Substitutions in a minibinder against an Aerococcus cysteine desulfurase

The target is a cysteine desulfurase from Aerococcus, possibly a single domain of it: MAFKEKEQLKGSQKTYQVHPNCKAYTLRDYGFTSTKVGNYQIEIPIRPEFQASHYLLLKVQIDKSVDKLQMNVTNKTGLKAVNVYQNSDMADLAKRLEEILADLVENQVLAINED

The starting design is a 71-residue minibinder: SEATARSFRRQVERIEEREDVEGARRVLRQMFEPAKKSERLLALHYRLQLHLEEVLREYAASGGEPPAAAR

Structure prediction before any mutation:
Amino acid sequence: MAFKEKEQLKGSQKTYQVHPNCKAYTLRDYGFTSTKVGNYQIEIPIRPEFQASHYLLLKVQIDKSVDKLQMNVTNKTGLKAVNVYQNSDMADLAKRLEEILADLVENQVLAINED
Amino acid sequence: SEATARSFRRQVERIEEREDVEGARRVLRQMFEPAKKSERLLALHYRLQLHLEEVLREYAASGGEPPAAAR
């Protein structure tokens, strides 16, 4: 998969980049883990409520230089990409995703490029 | 709080390193309520759940033998 300077989730109008202040320690402190090749990743469940058994996953990957990123939303096995904005039945999941992304911005992992 | 999140992350790292099943269960219980209020603790709780599931899967595959604490 190709890392990009700017990343946009399927169906979203927002574009994100790695926060200018983000360092390796920022990622570790937030809860990212290192991959075999030295990149960083985190998987965050997207649940309509804390204990829900049905959920999606936000996967965020940041390259070893802490410069470029990949993001996608999948089902809980990670095998199927999901457009959480595709229909109103997923509005609660989309709201949760927006809250998760805002937390990543607040903690200086991501920055919004537009809008 | 930030200090609380850092403390849990370090505990999770130690648990992962040692494959400490009992420690994983204890820390999952301790993180349960804080994870409701913090997105990064929610992510950390999920990470530890996956680790515990993997360790227990290995235990079951090895015929019920507990995983080694060291390799």

Every structure and binding outcome here is a computed prediction, and none has been measured.

1. The starting design is the first template, the best design so far on which each substitution is made. Its A35, in helix 2, rests against the target's F50. With A to L at position 35, does the binder still hold on as well? Result: No, it is predicted to hold on less well. No reliable bound arrangement emerges, so leucine's contacts are unknown, but the space beside F50 may suit only a small side chain.

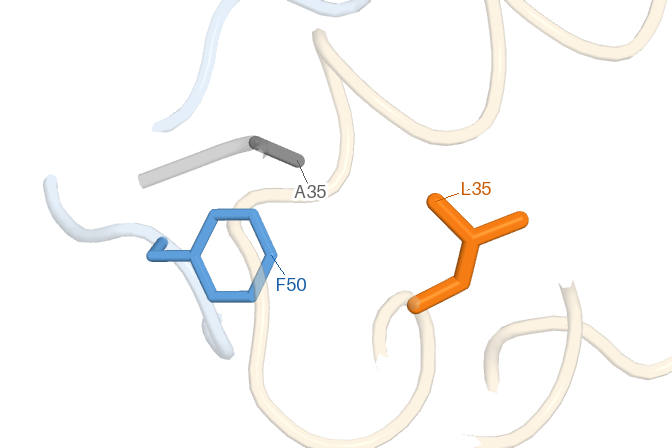
A to L at position 35, overlaid on the template's pose, with the old side chain gray, the new one orange and the target's F50 blue. Throughout, dashed lines are the polar contacts of just the one model drawn; some don't hold up in repeat predictions, and the text doesn't count them.

2. In helix 3, the binder's R47 hydrogen-bonds to the backbone of the target's G31 and lies against its T33. Does R to Y at position 47 hurt binding? Result: Yes, predicted binding suffers. The binder cannot be placed with confidence. A rigid ring probably cannot follow the path that arginine's flexible chain takes to the target's backbone.

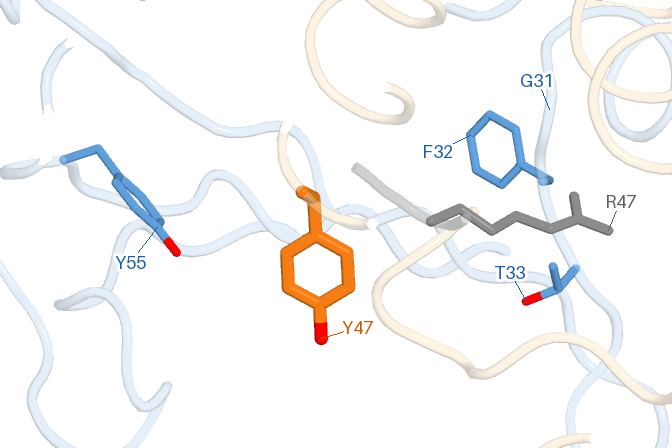
R to Y at position 47, overlaid on the template's pose, with target residues G31, F32, T33 and Y55.

3. The substitution R to E at position 47 reverses the charge of the side chain that meets the target's G31 and T33. Does binding go down? Result: Yes, it is predicted to fall. The modelled complex is uncertain. Arginine can donate a hydrogen bond to a backbone carbonyl, while charged glutamate can only accept one, which may explain the loss.

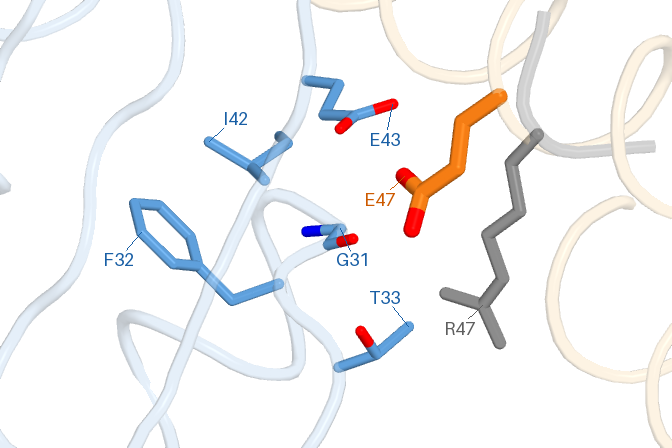
R to E at position 47, overlaid on the template's pose, with target residues including G31, T33 and E43.

4. The binder's Y46, in helix 3, nestles against the target's P45, Y55 and L57. With Y to I at position 46, does the binder keep its grip? Result: No, its predicted grip is weaker. No dependable pose is found. Isoleucine is hydrophobic, but its short, branched shape probably cannot cover this patch as tyrosine's flat ring does.

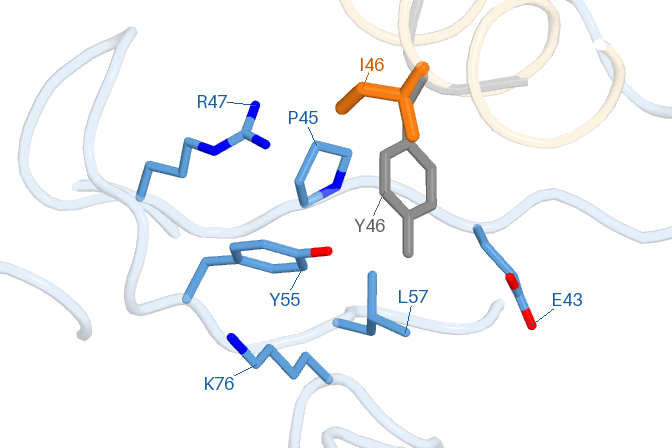
Y to I at position 46, overlaid on the template's pose, with target residues including P45, Y55 and L57.

5. The substitution R to A at position 47 trims the side chain that reaches the target's G31 and T33 to a methyl group. Does this harm binding? Result: Yes, computed binding is worse. Where the binder sits becomes unclear. Since alanine is unlikely to clash and suits a helix, the loss suggests that arginine's own interactions matter.

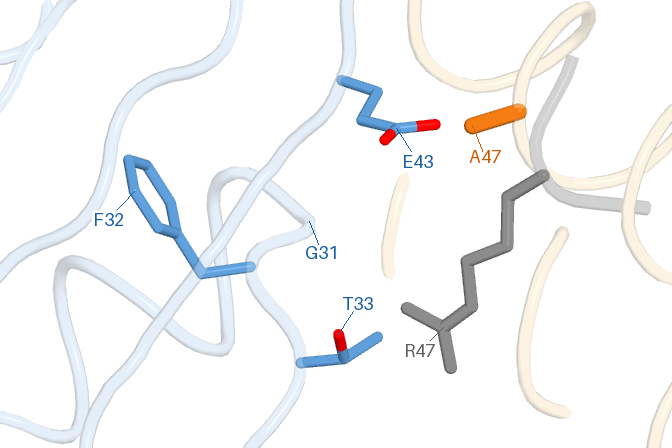
R to A at position 47, overlaid on the template's pose, with target residues G31, F32, T33 and E43.

6. In helix 1, the binder's R9 forms a salt bridge with the target's D29. It also touches the target's R28, despite their like charges, and hydrogen-bonds to its backbone. After R to E at position 9, does binding drop? Result: Yes, it drops in the prediction. There is no trustworthy pose to inspect, but repulsion between the new glutamate and D29 is a plausible cause.

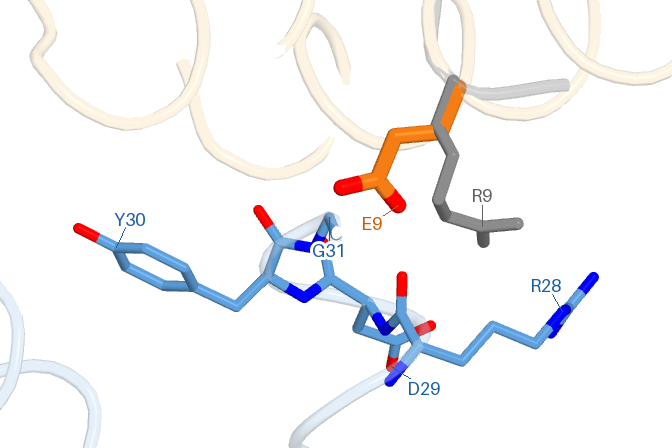
R to E at position 9, overlaid on the template's pose, with target residues R28, D29, Y30 and G31.

7. With R to M at position 47, a long, uncharged side chain replaces the arginine that contacts the target's G31 and T33. Does the binder hold on as well as before? Result: No, it is expected to hold less well. Its placement is again unresolved. Methionine resembles arginine's stalk without the hydrogen-bonding tip, so length and flexibility alone seem insufficient.

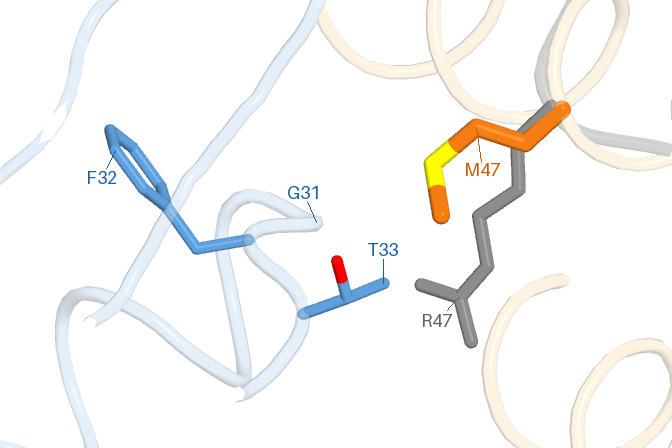
R to M at position 47, overlaid on the template's pose, with target residues G31, F32 and T33.

8. The binder's A43, in helix 3, sits against I42 and I44 on a target strand. Does A to R at position 43 impair binding? Result: Yes, it impairs predicted binding. No convincing complex results. A long, charged side chain probably has neither room nor a suitable environment where a methyl group meets these isoleucines.

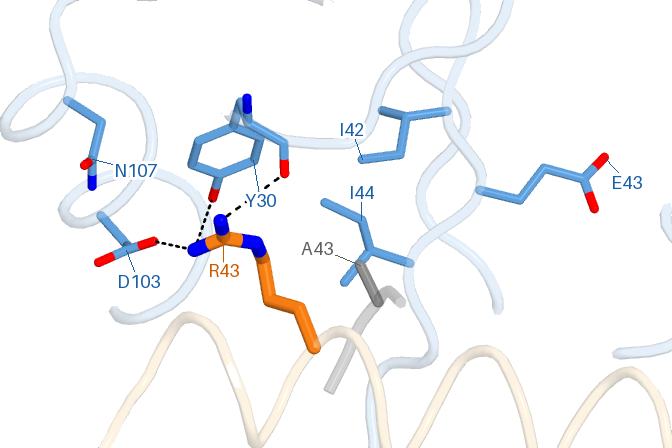
A to R at position 43, with target residues including Y30, I42, I44 and D103.

9. Farther along helix 3, the binder's L50 only grazes the target's E43. After L to K at position 50, does binding go down? Result: No, predicted binding rises greatly, and this design becomes the template. K50 makes no lasting contact with the target, and the binder's R40 loses its hydrogen bond to the target's N107, so the contacts do not explain the gain. Lysine may simply suit a position near water and the acidic E43 better than leucine does.

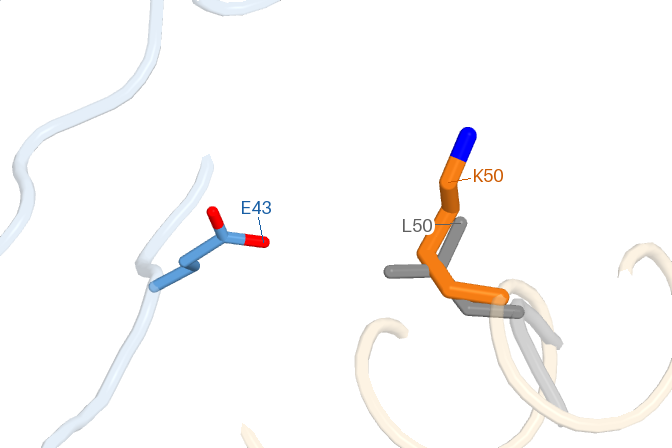
L to K at position 50, with the target's E43.

10. The substitution Y to H at position 46 shrinks the ring that lies on the target's P45, Y55 and L57. Does this design hold on as well as the new template? Result: No, its modelled hold is weaker. H46 touches the target's E43, P45 and L57, but not Y55. Elsewhere, the binder's L42 gains contact with P45, and its R9 stops leaning on the target's R28. The smaller, more polar ring likely fills the patch less completely.

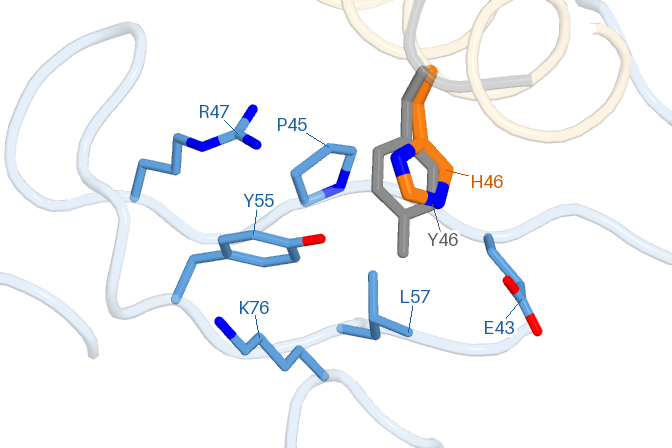
Y to H at position 46, with target residues including E43, P45, Y55 and L57.

11. In helix 2, the binder's F32 lies against the target's loop residues F50 and Q51. Does F to E at position 32 hurt binding? Result: No, it helps predicted binding, and E32 joins K50 in the template. Glutamate still touches F50 but loses Q51, and no new contact accounts for the improvement. Perhaps a bulky aromatic ring is awkward beside this loop.

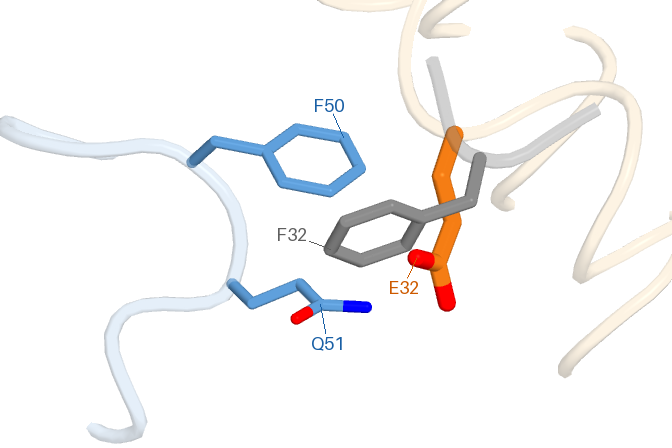
F to E at position 32, with target residues F50 and Q51.

12. The substitution R to N at position 47 puts a short amide in place of the arginine that bonds to the target's G31 backbone and touches its T33. Does binding decline? Result: Yes, predicted binding falls sharply. N47 bonds to the backbone of the target's E43 instead. Among other shifts, the binder's E13 loses its salt bridge to the target's R28, while its R40 regains the bond to the target's N107. Together with the earlier replacements, this suggests that position 47 needs both reach and arginine's charged, hydrogen-bonding tip.

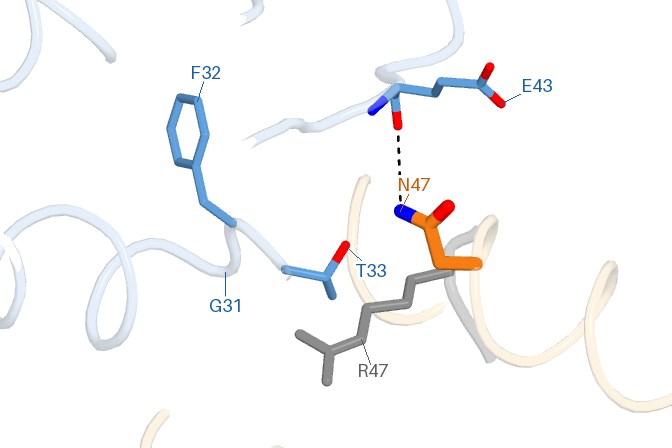
R to N at position 47, with target residues G31, F32, T33 and E43.

13. The template's R9 touches the target's R28 and D29, bonding to the backbone of the first and pairing with the charge of the second. With W in its place, is the R to W design at position 9 as firmly attached? Result: No, it is predicted to hold far less well. W9 keeps only the packing against R28. The binder's E13 loses its salt bridge and its R47 loses the bond to the target's G31, although its R40 and A43 gain contacts. The bulky ring may nudge the binder out of position.

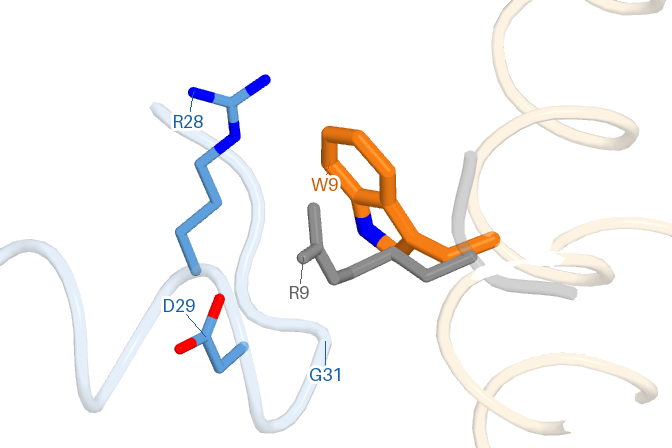
R to W at position 9, with target residues R28, D29 and G31.

14. In the current template, Y46 contacts the target's E43, P45, Y55 and L57 and hydrogen-bonds to Y55. Does Y to W at position 46 damage binding? Result: Yes, predicted binding is much worse. W46 touches the same residues and also bonds to Y55, so the contacts leave the loss unexplained. The larger ring may fit only with strain.

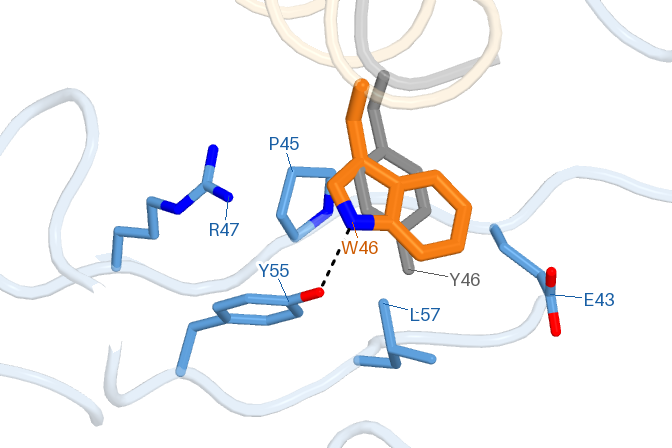
Y to W at position 46, with target residues including E43, P45, Y55 and L57.

15. The substitution A to Y at position 35 places an aromatic ring where alanine meets the target's F50. Does binding weaken? Result: Yes, computed binding weakens greatly. Y35 still touches F50, and the binder's R40 and A43 gain contacts with the target's D29 and I42, respectively, none of which explains the drop. Since leucine also fares worse here, alanine's small size probably lets helix 2 sit close to the loop.

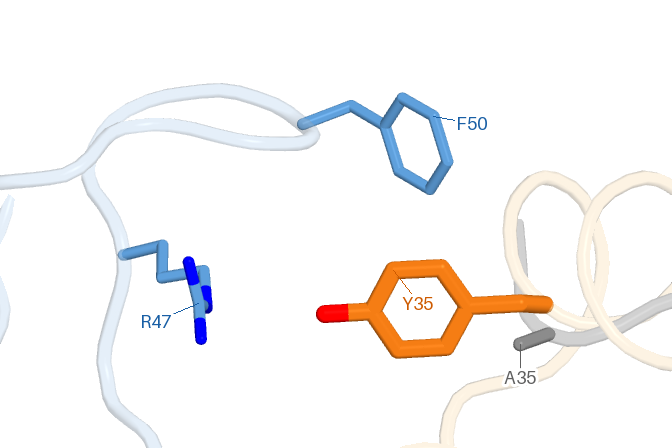
A to Y at position 35, with target residues R47 and F50.

16. The binder's E39, in helix 3, forms a salt bridge with the target's R96 but also lies near its acidic E99 and against its D103. With E to V at position 39, does the binder still hold on as well? Result: Yes, and it is predicted to hold even better, so V39 enters the template. Valine packs against the target's I44, I100 and D103. The binder's L42 and A43 gain contacts with the target's P45 and I42, respectively, while its R9 loses the backbone bond to the target's R28. Hydrophobic packing and relief from repulsion apparently outweigh the lost salt bridge.

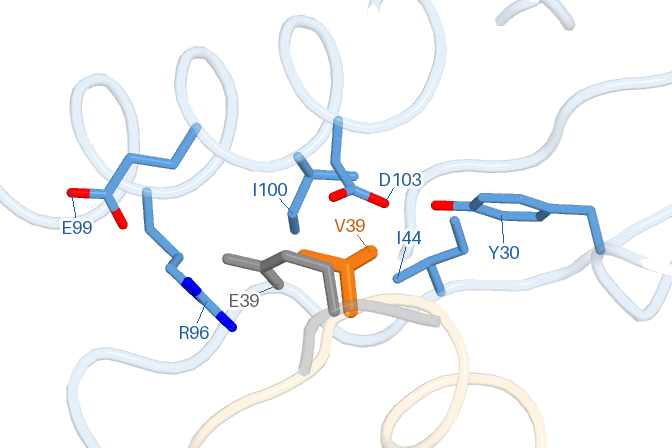
E to V at position 39, with target residues including I44, R96, E99, I100 and D103.

17. The substitution V to K at position 39 brings a positive charge to the spot where valine meets the target's I44, I100 and D103. Does it hurt binding? Result: Yes, it is predicted to hurt. K39 forms a salt bridge with the target's E99 and still touches I100 and D103, but loses I44. Both charges tried here find a partner yet trail valine, suggesting that compact nonpolar packing matters more.

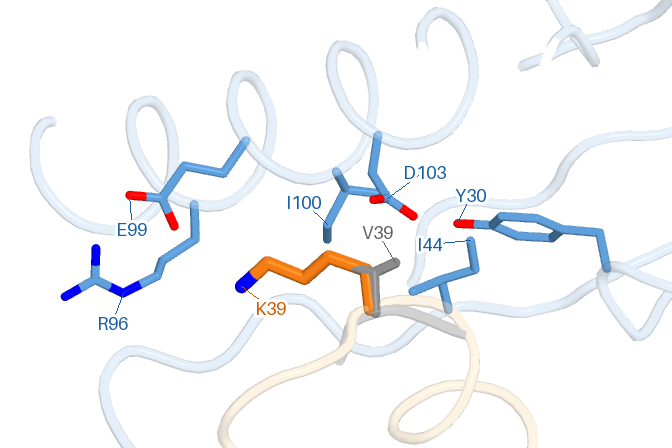
V to K at position 39, with target residues including I44, E99, I100 and D103.

18. The template's E32 rests on the target's F50. After E to V at position 32, does binding go down? Result: No, predicted binding stays about level, and the template keeps E32. Valine also touches F50. The earlier gain at this position therefore probably owes more to removing phenylalanine than to adding a negative charge.

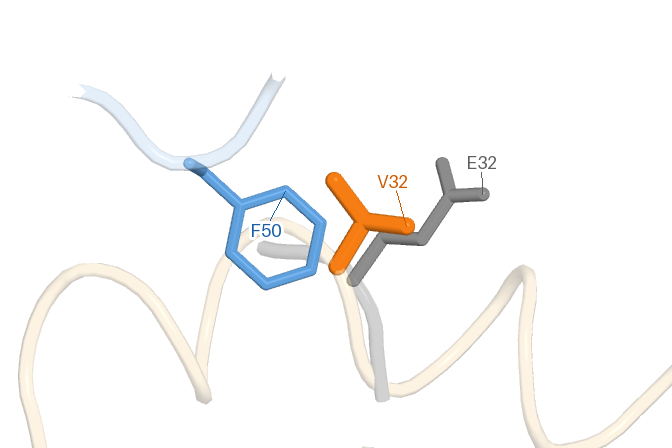
E to V at position 32, with the target's F50.

19. The template's R9 now lies against the target's D29 and forms a salt bridge with it. With R to N at position 9, does the binder hold on as well as before? Result: Yes, about as well in the prediction, and the template keeps R9. N9 gives up D29 and hydrogen-bonds to the backbone of the target's R28. One polar interaction seems to stand in for another, so a positive charge appears dispensable in this template.

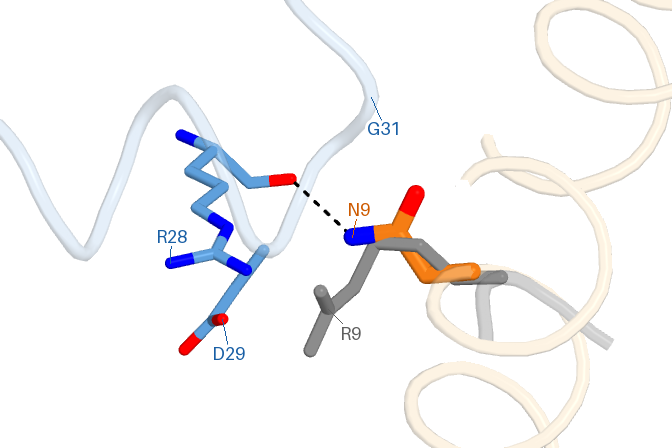
R to N at position 9, with target residues R28, D29 and G31.

The best overall is design 16, which combines L to K at position 50, F to E at position 32 and E to V at position 39. It has a confidently modelled interface and is predicted to bind far better than the start.

Its sequence is: SEATARSFRRQVERIEEREDVEGARRVLRQMEEPAKKSVRLLALHYRLQKHLEEVLREYAASGGEPPAAAR

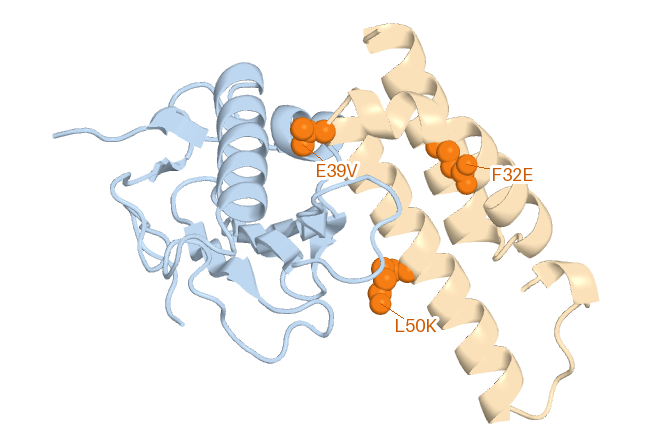
The whole final complex, with the target pale blue, the binder pale orange and the side chains that differ from the start as orange spheres.

The predictions favor a binder whose interface is carried mainly by helix 3. At position 39 they prefer compact, hydrophobic valine against the target's I44 and I100, even over residues that make salt bridges. They favor a small alanine at 43 beside the target's I42, and tyrosine at 46 across the target's P45, Y55 and L57, where smaller and larger rings both do worse. At 47, arginine reaches the backbone of the target's G31 and outperforms every replacement tried. At 50, lysine is strongly preferred to leucine despite having no steady partner.

Around the target's F50, the predictions favor alanine at binder position 35 and either glutamate or valine at 32. Near the target's R28 and D29, they favor a polar hydrogen-bond donor at binder position 9, either arginine or asparagine. The binder choices they count against are added bulk at 35, phenylalanine at 32, arginine at 43, either charge at 39, and glutamate or tryptophan at 9.